# Nanobody designs against an S24 family peptidase

The target is an S24 family peptidase from Vibrio tasmaniensis: MHKQYLSMNFFPITVDASITNFESPALDYAESNISIDELLIDDPNSMFFVRVSGDSMQGLRIFESDILVVNRKRLPEHLSIVVANYNGAFVVKRLNRHIPALVSIDYFGRESVVPITEDDTLQIEGVVTSTIRALVPEGFRL

The starting nanobody, numbered sequentially like the target, is: DVQLQESGGGLVQAGGSLRLSCAASGSLFGIFKMGWWRQAPGKEREFVARIILGENTKLADSVKGRFTISIDSAENTLALQMNRLKPEDTAVYYCFARGLDKYWGQGTQVTVSS

Computed backbone of the complex, before any changes:
Amino acid sequence: MHKQYLSMNFFPITVDASITNFESPALDYAESNISIDELLIDDPNSMFFVRVSGDSMQGLRIFESDILVVNRKRLPEHLSIVVANYNGAFVVKRLNRHIPALVSIDYFGRESVVPITEDDTLQIEGVVTSTIRALVPEGFRL
Amino acid sequence: DVQLQESGGGLVQAGGSLRLSCAASGSLFGIFKMGWWRQAPGKEREFVARIILGENTKLADSVKGRFTISIDSAENTLALQMNRLKPEDTAVYYCFARGLDKYWGQGTQVTVSS
Repeated sequence: MHKQYLSMNFFPITVDASITNFESPALDYAESNISIDELLIDDPNSMFFVRVSGDSMQGLRIFESDILVVNRKRLPEHLSIVVANYNGAFVVKRLNRHIPALVSIDYFGRESVVPITEDDTLQIEGVVTSTIRALVPEGFRL
Repeated sequence: DVQLQESGGGLVQAGGSLRLSCAASGSLFGIFKMGWWRQAPGKEREFVARIILGENTKLADSVKGRFTISIDSAENTLALQMNRLKPEDTAVYYCFARGLDKYWGQGTQVTVSS
């Protein structure tokens, strides 16, 4: 089996996203290495990726064309973001275990609650642990 | 593919208790509905109890107040606690799971003597 291992520099500095604090800190840091696999992947045998289509989960900062990192073995707890097969359609939703229901949260924070009924077919495929978003106009080369 | 295996059946006097367990060989984390059905000799299989996503429970009227269904997530098992057992509860009890497909266990015999 041929493995390709990518290890890249990690600079343990904090960049300021606030426009109201423009101090230029002295940069004094120890260089280190990080792999995206080490950062995002607990167990490659239990994890997979899916690409987001649609806008219904923007309230949880999940956007069209995002790549979701999904763990098959993680317990889908109340309020987990899950990838599920719901009545034959693959969806990404927040799980309400109590109603029970699948919940969408739009850009404005408004919830859309879809109760899961006795007659529904549902399989939770895994729990979303991370999202990866391309911020360049051309997106990911998949 | 989920394989289900029941345990905890046996012979008990009327008024007694039994706890059935159902172990799964696959992950329970994606399974929407789990439950128990039973079949007495010469009768059709009948609903006993089910649990949805480990929390939302429903029991047949004939067992309400006597039976409790639960999931032990640490042991990856489904349980049926049966109290105040009656001779009418005598049956083969089947573990049931449904996600995209339906899965049944092999059954475990419960016999309640009067």

All structures and binding effects here are computed, and none has been tested experimentally.

Design 1. The binder changes F to L at position 29, G to A at 30 and E to R at 55. F29 rests against target K73 and L75, G30's backbone hydrogen-bonds to target Q123 and I124, and E55 forms a salt bridge with target R97 and a hydrogen bond with H98. Predicted affinity is far lower, with no reliable pose. Placing arginine beside R97 may cause repulsion.

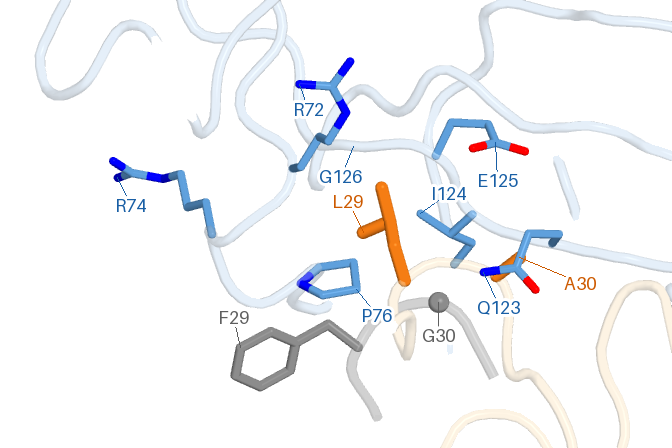
F to L at 29 and G to A at 30, overlaid on the earlier pose near target P76, Q123 and I124, with old side chains gray, new ones orange and target residues blue. Here and below, any dashes link polar atoms that lie close in one sampled model; a bond that most other predictions lack is treated as absent in the text.

Design 2. The starting binder takes L to E at position 53, N to M at 56 and L to N at 100. L53's backbone bonds to target R97, N56 touches target P100, and L100 lies against target N85 and Q123. Computed binding goes down sharply, and the placement is uncertain. Making two leucines polar plausibly costs hydrophobic contact.

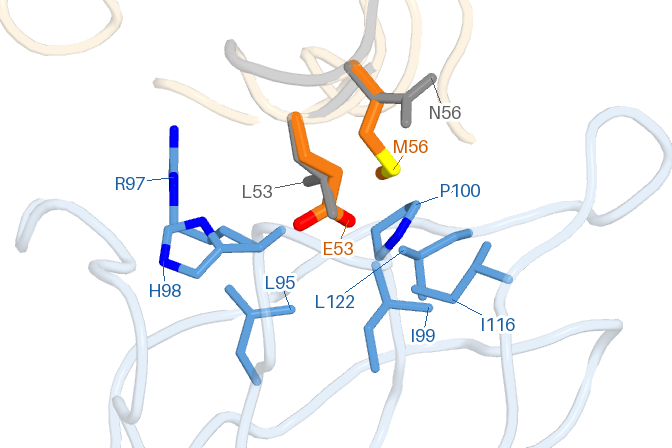
L to E at 53 and N to M at 56, overlaid on the earlier pose near target R97, P100 and L122.

Design 3. Again from the start come G to N at position 30, I to F at 52 and L to V at 100. G30 and L100 meet the target's I124, Q123 and N85, while I52 only grazes target P100 and E118. This is expected to be a stronger binder, and all three replacements carry forward. N30 keeps the backbone pairing with target I124, adds a side-chain bond to that backbone and touches P76. F52 packs against target P100 and E118, V100 retains N85, and binder G99 gains a backbone bond with target L122. Fuller packing and extra hydrogen bonds probably share the credit.

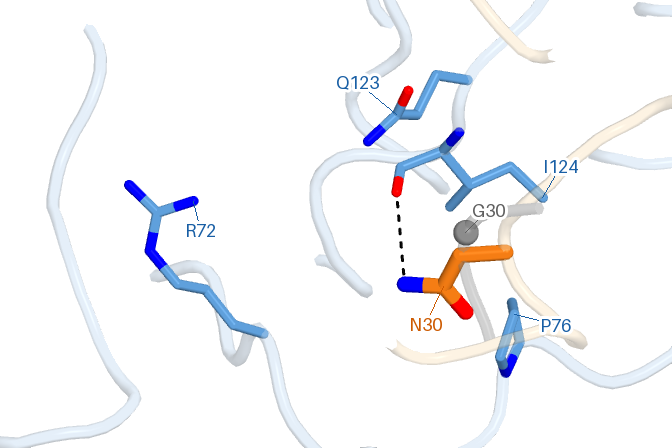
G to N at 30, near target P76, Q123 and I124.

Design 4. The replacements are F to S at position 52, which covers target P100 and E118, and V to G at 100, which touches target N85. The design badly underperforms the best design so far in silico, with no dependable pose. Both changes remove nonpolar surface, a likely cause.

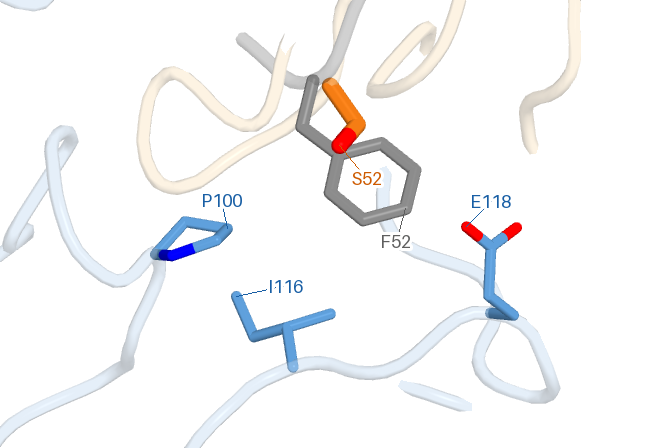
F to S at 52, overlaid on the earlier pose near target P100, I116 and E118.

Design 5. The binder changes F to L at position 52, L to I at 53 and G to A at 99. F52 covers target P100 and E118, L53 contacts R97, P100 and L122, and G99 pairs with L122's backbone. Predicted affinity is lower. L52 only brushes target E118, I53 trades L122 for L95 and I124, and A99 touches Q123 but loses the backbone bond. Binder N56 also loses its contacts. These losses apparently outweigh the gains.

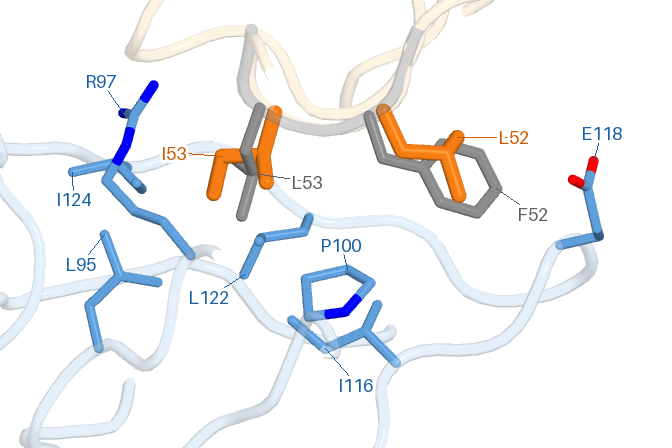
L to I at 53 and F to L at 52, near target L95, P100, E118 and L122.

Design 6. Three CDR1 residues change: F to V at position 29, F to L at 32 and K to H at 33. F29 lies against target L75, P76 and R97, F32 against P100, I116, T117 and L122, and K33 forms a salt bridge with E118. The combination is expected to hurt greatly, and no trustworthy pose emerges. Shrinking two aromatics while giving up a charge may be too much at once.

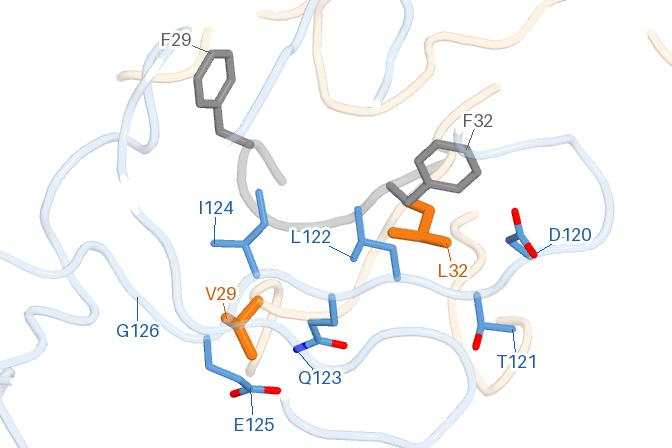
F to L at 32 and F to V at 29, overlaid on the earlier pose near target L122, Q123 and I124.

Design 7. This pairs N to D at position 30, which bonds to target I124's backbone, with L to I at 53, which contacts target R97, P100 and L122. Computed binding goes far down, without a convincing pose. Design 5 kept a pose with I53, so suspicion falls on D30: unlike asparagine, aspartate's side chain cannot donate a hydrogen bond to a backbone carbonyl.

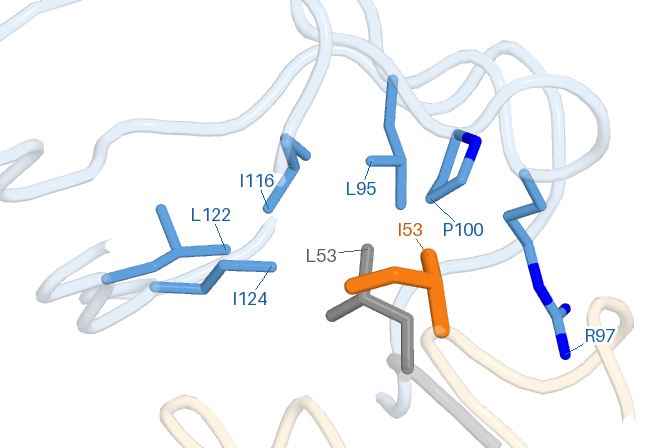
L to I at 53, near target R97, P100 and L122.

Design 8. The replacements are I to L at position 31, M to V at 34 and R to K at 98. I31 and M34 make no lasting target contact, and R98 skims target T121 and L122. The design outperforms in silico, and all three stay. L31 reaches target Q123, V34 remains out of contact, and K98 touches the target only lightly. Binder V100 gains packing and a backbone bond with Q123 and binder S73 meets target L75, though G99 loses its L122 bond. A small resettling of the loops may explain the gain.

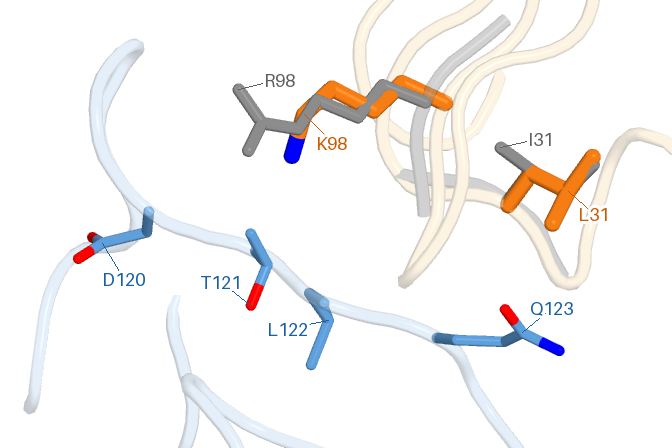
R to K at 98 and I to L at 31, near target D120, T121, L122 and Q123.

Design 9. The binder takes F to V at position 29, E to Q at 55 and N to S at 56. F29 touches target L75 and R97, E55 engages R97 and H98, and N56 touches P100. It is expected to be a much weaker binder, and its pose is unresolved. As in design 6, losing the F29 ring is a plausible contributor.

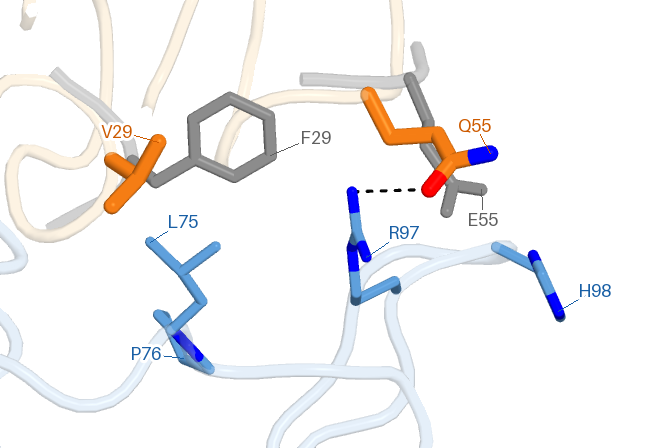
F to V at 29 and E to Q at 55, near target L75, P76, R97 and H98.

Design 10. The changes are F to L at position 32, which contacts target P100, I116, T117 and L122, and E to V at 55, the salt-bridge partner of target R97. Predicted affinity is higher, and both are kept. L32 holds its packing and backbone bond with target L122, while binder F52 spreads onto I116 and T117, perhaps using the vacated space. V55 packs against target R97 and H98, so that salt bridge appears dispensable. Design 6's result was evidently not due to L32 alone.

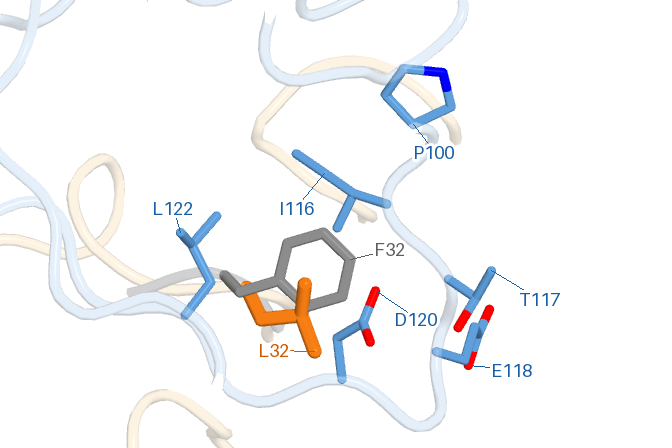
F to L at 32, near target P100, I116, T117 and L122.

Design 11. Next come F to S at position 29, F to Y at 52 and G to E at 54. F29 covers target L75 and P76, F52 spans P100 and I116 to E118, and G54 just reaches R97. Computed binding goes down steeply. Y52 hydrogen-bonds to the target backbone and E54 forms a salt bridge with R97, but S29 loses L75 and binder N30 loses its side-chain bond to I124. New polar contacts must pay for displaced water and may not compensate.

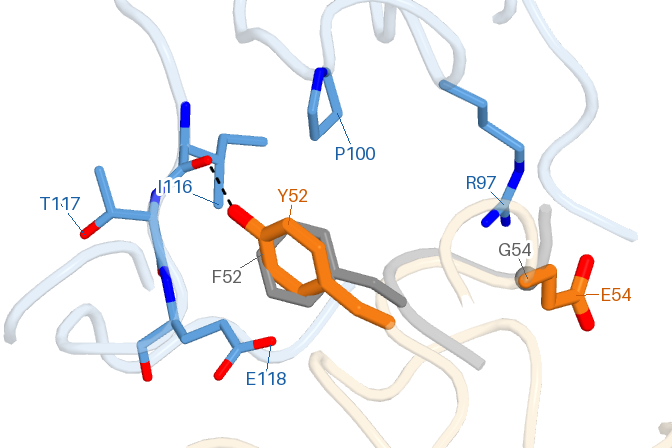
F to Y at 52 and G to E at 54, near target R97, I116, T117 and E118.

Design 12. The replacements are K to A at position 33, which forms a salt bridge with target E118, and N to I at 56, now without a stable contact. Predicted affinity is about the same, and neither is kept. A33 loses the bridge, while I56 packs against target P100. The effects may cancel, or both may be small.

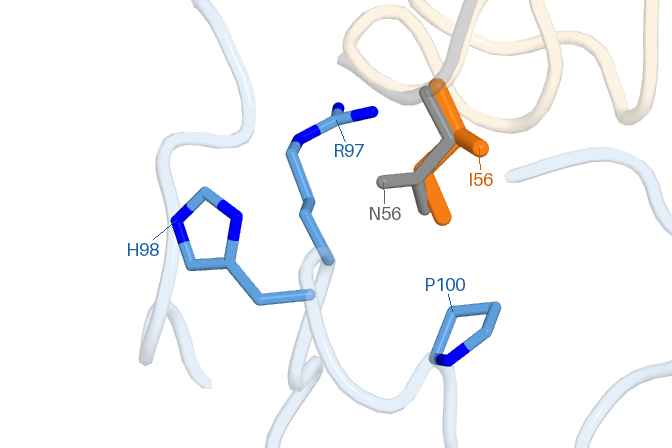
N to I at 56, near target R97, H98 and P100.

Design 13. The binder changes R to Y at position 50, N to Q at 56 and G to Y at 99. R50 pairs with target E118, N56 is free, and G99 again bonds to target L122's backbone. This is expected to hurt severely, with no credible pose. Losing the salt bridge or crowding the backbone pairing could each be responsible.

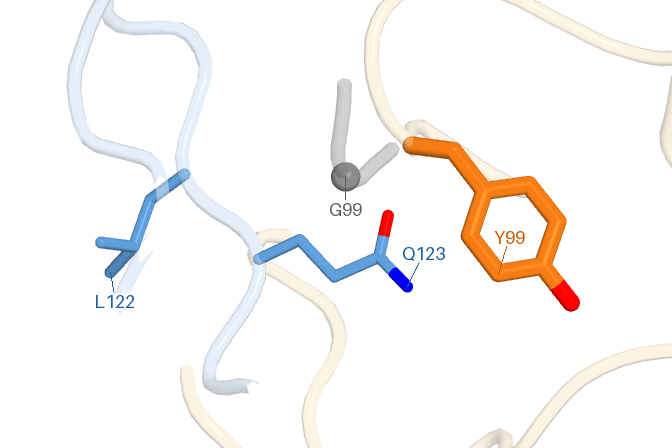
G to Y at 99, near target L122 and Q123.

Design 14. This combines F to N at position 29, L to I at 31 and L to F at 53. F29 covers target L75 and P76, L31 grazes L122 and Q123, and L53 packs against P100, I116 and L122. It underperforms by a wide margin in silico. F53 touches more target residues and I31 changes little, but N29 keeps only L75. Binder L32 loses its backbone bond and V55 its packing, suggesting that the larger F53 or the missing F29 ring unseats the loops.

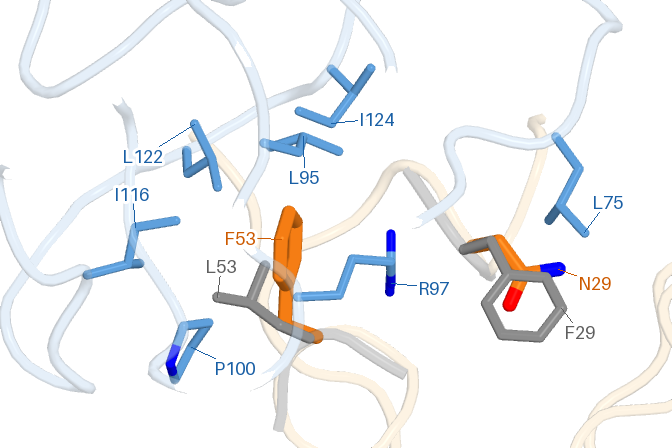
L to F at 53 and F to N at 29, near target L75, L95, R97 and L122.

Design 15. The single replacement is N to H at position 56, which has no persistent target contact. Computed binding goes up, and the change is kept. H56 hydrogen-bonds to the backbone of target R97 and H98 and packs against H98. The gain belongs to this replacement, probably because its ring supplies both polar bonding and a flat packing surface.

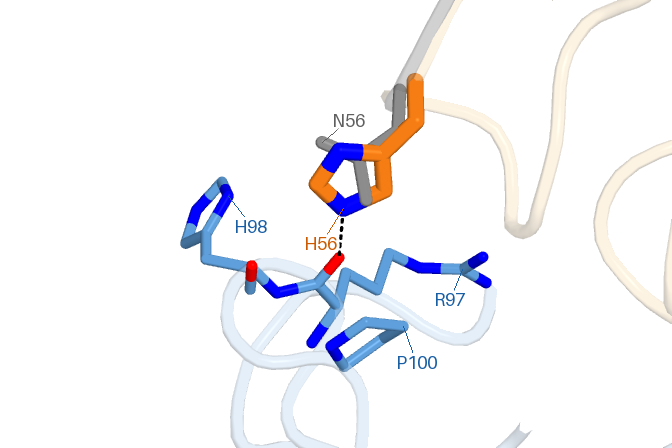
N to H at 56, near target R97, H98 and P100.

Design 15 is the best overall, with a confidently modeled interface and far higher predicted affinity than the start: DVQLQESGGGLVQAGGSLRLSCAASGSLFNLLKVGWWRQAPGKEREFVARIFLGVHTKLADSVKGRFTISIDSAENTLALQMNRLKPEDTAVYYCFAKGVDKYWGQGTQVTVSS

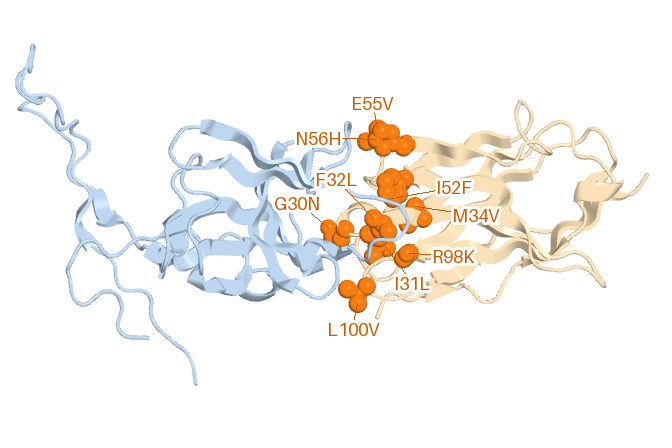
The final complex, with the target pale blue, the binder pale orange and side chains that differ from the start as orange spheres.

The predictions favor a binder that pairs backbone to backbone with the target's L122 and I124, through binder positions 30, 32 and 99. They favor asparagine at 30, leucine at 32 and glycine at 99. Around that pairing, they prefer nonpolar side chains: F29 on target L75 and P76, F52 on P100 and I116 to E118, L53 on P100 and I116, L31 on Q123 and V100 on N85. Near target R97 and H98, they favor valine at 55 and histidine at 56. Binder R50 and K33 supply positive charge opposite target E118, though K33 appears less critical.

The predictions argue against shrinking F29 or F52, replacing L53, enlarging G99, placing aspartate at 30 or trading packing for polar contacts. Only H56 was tried alone, so the other preferences are inferred from combinations.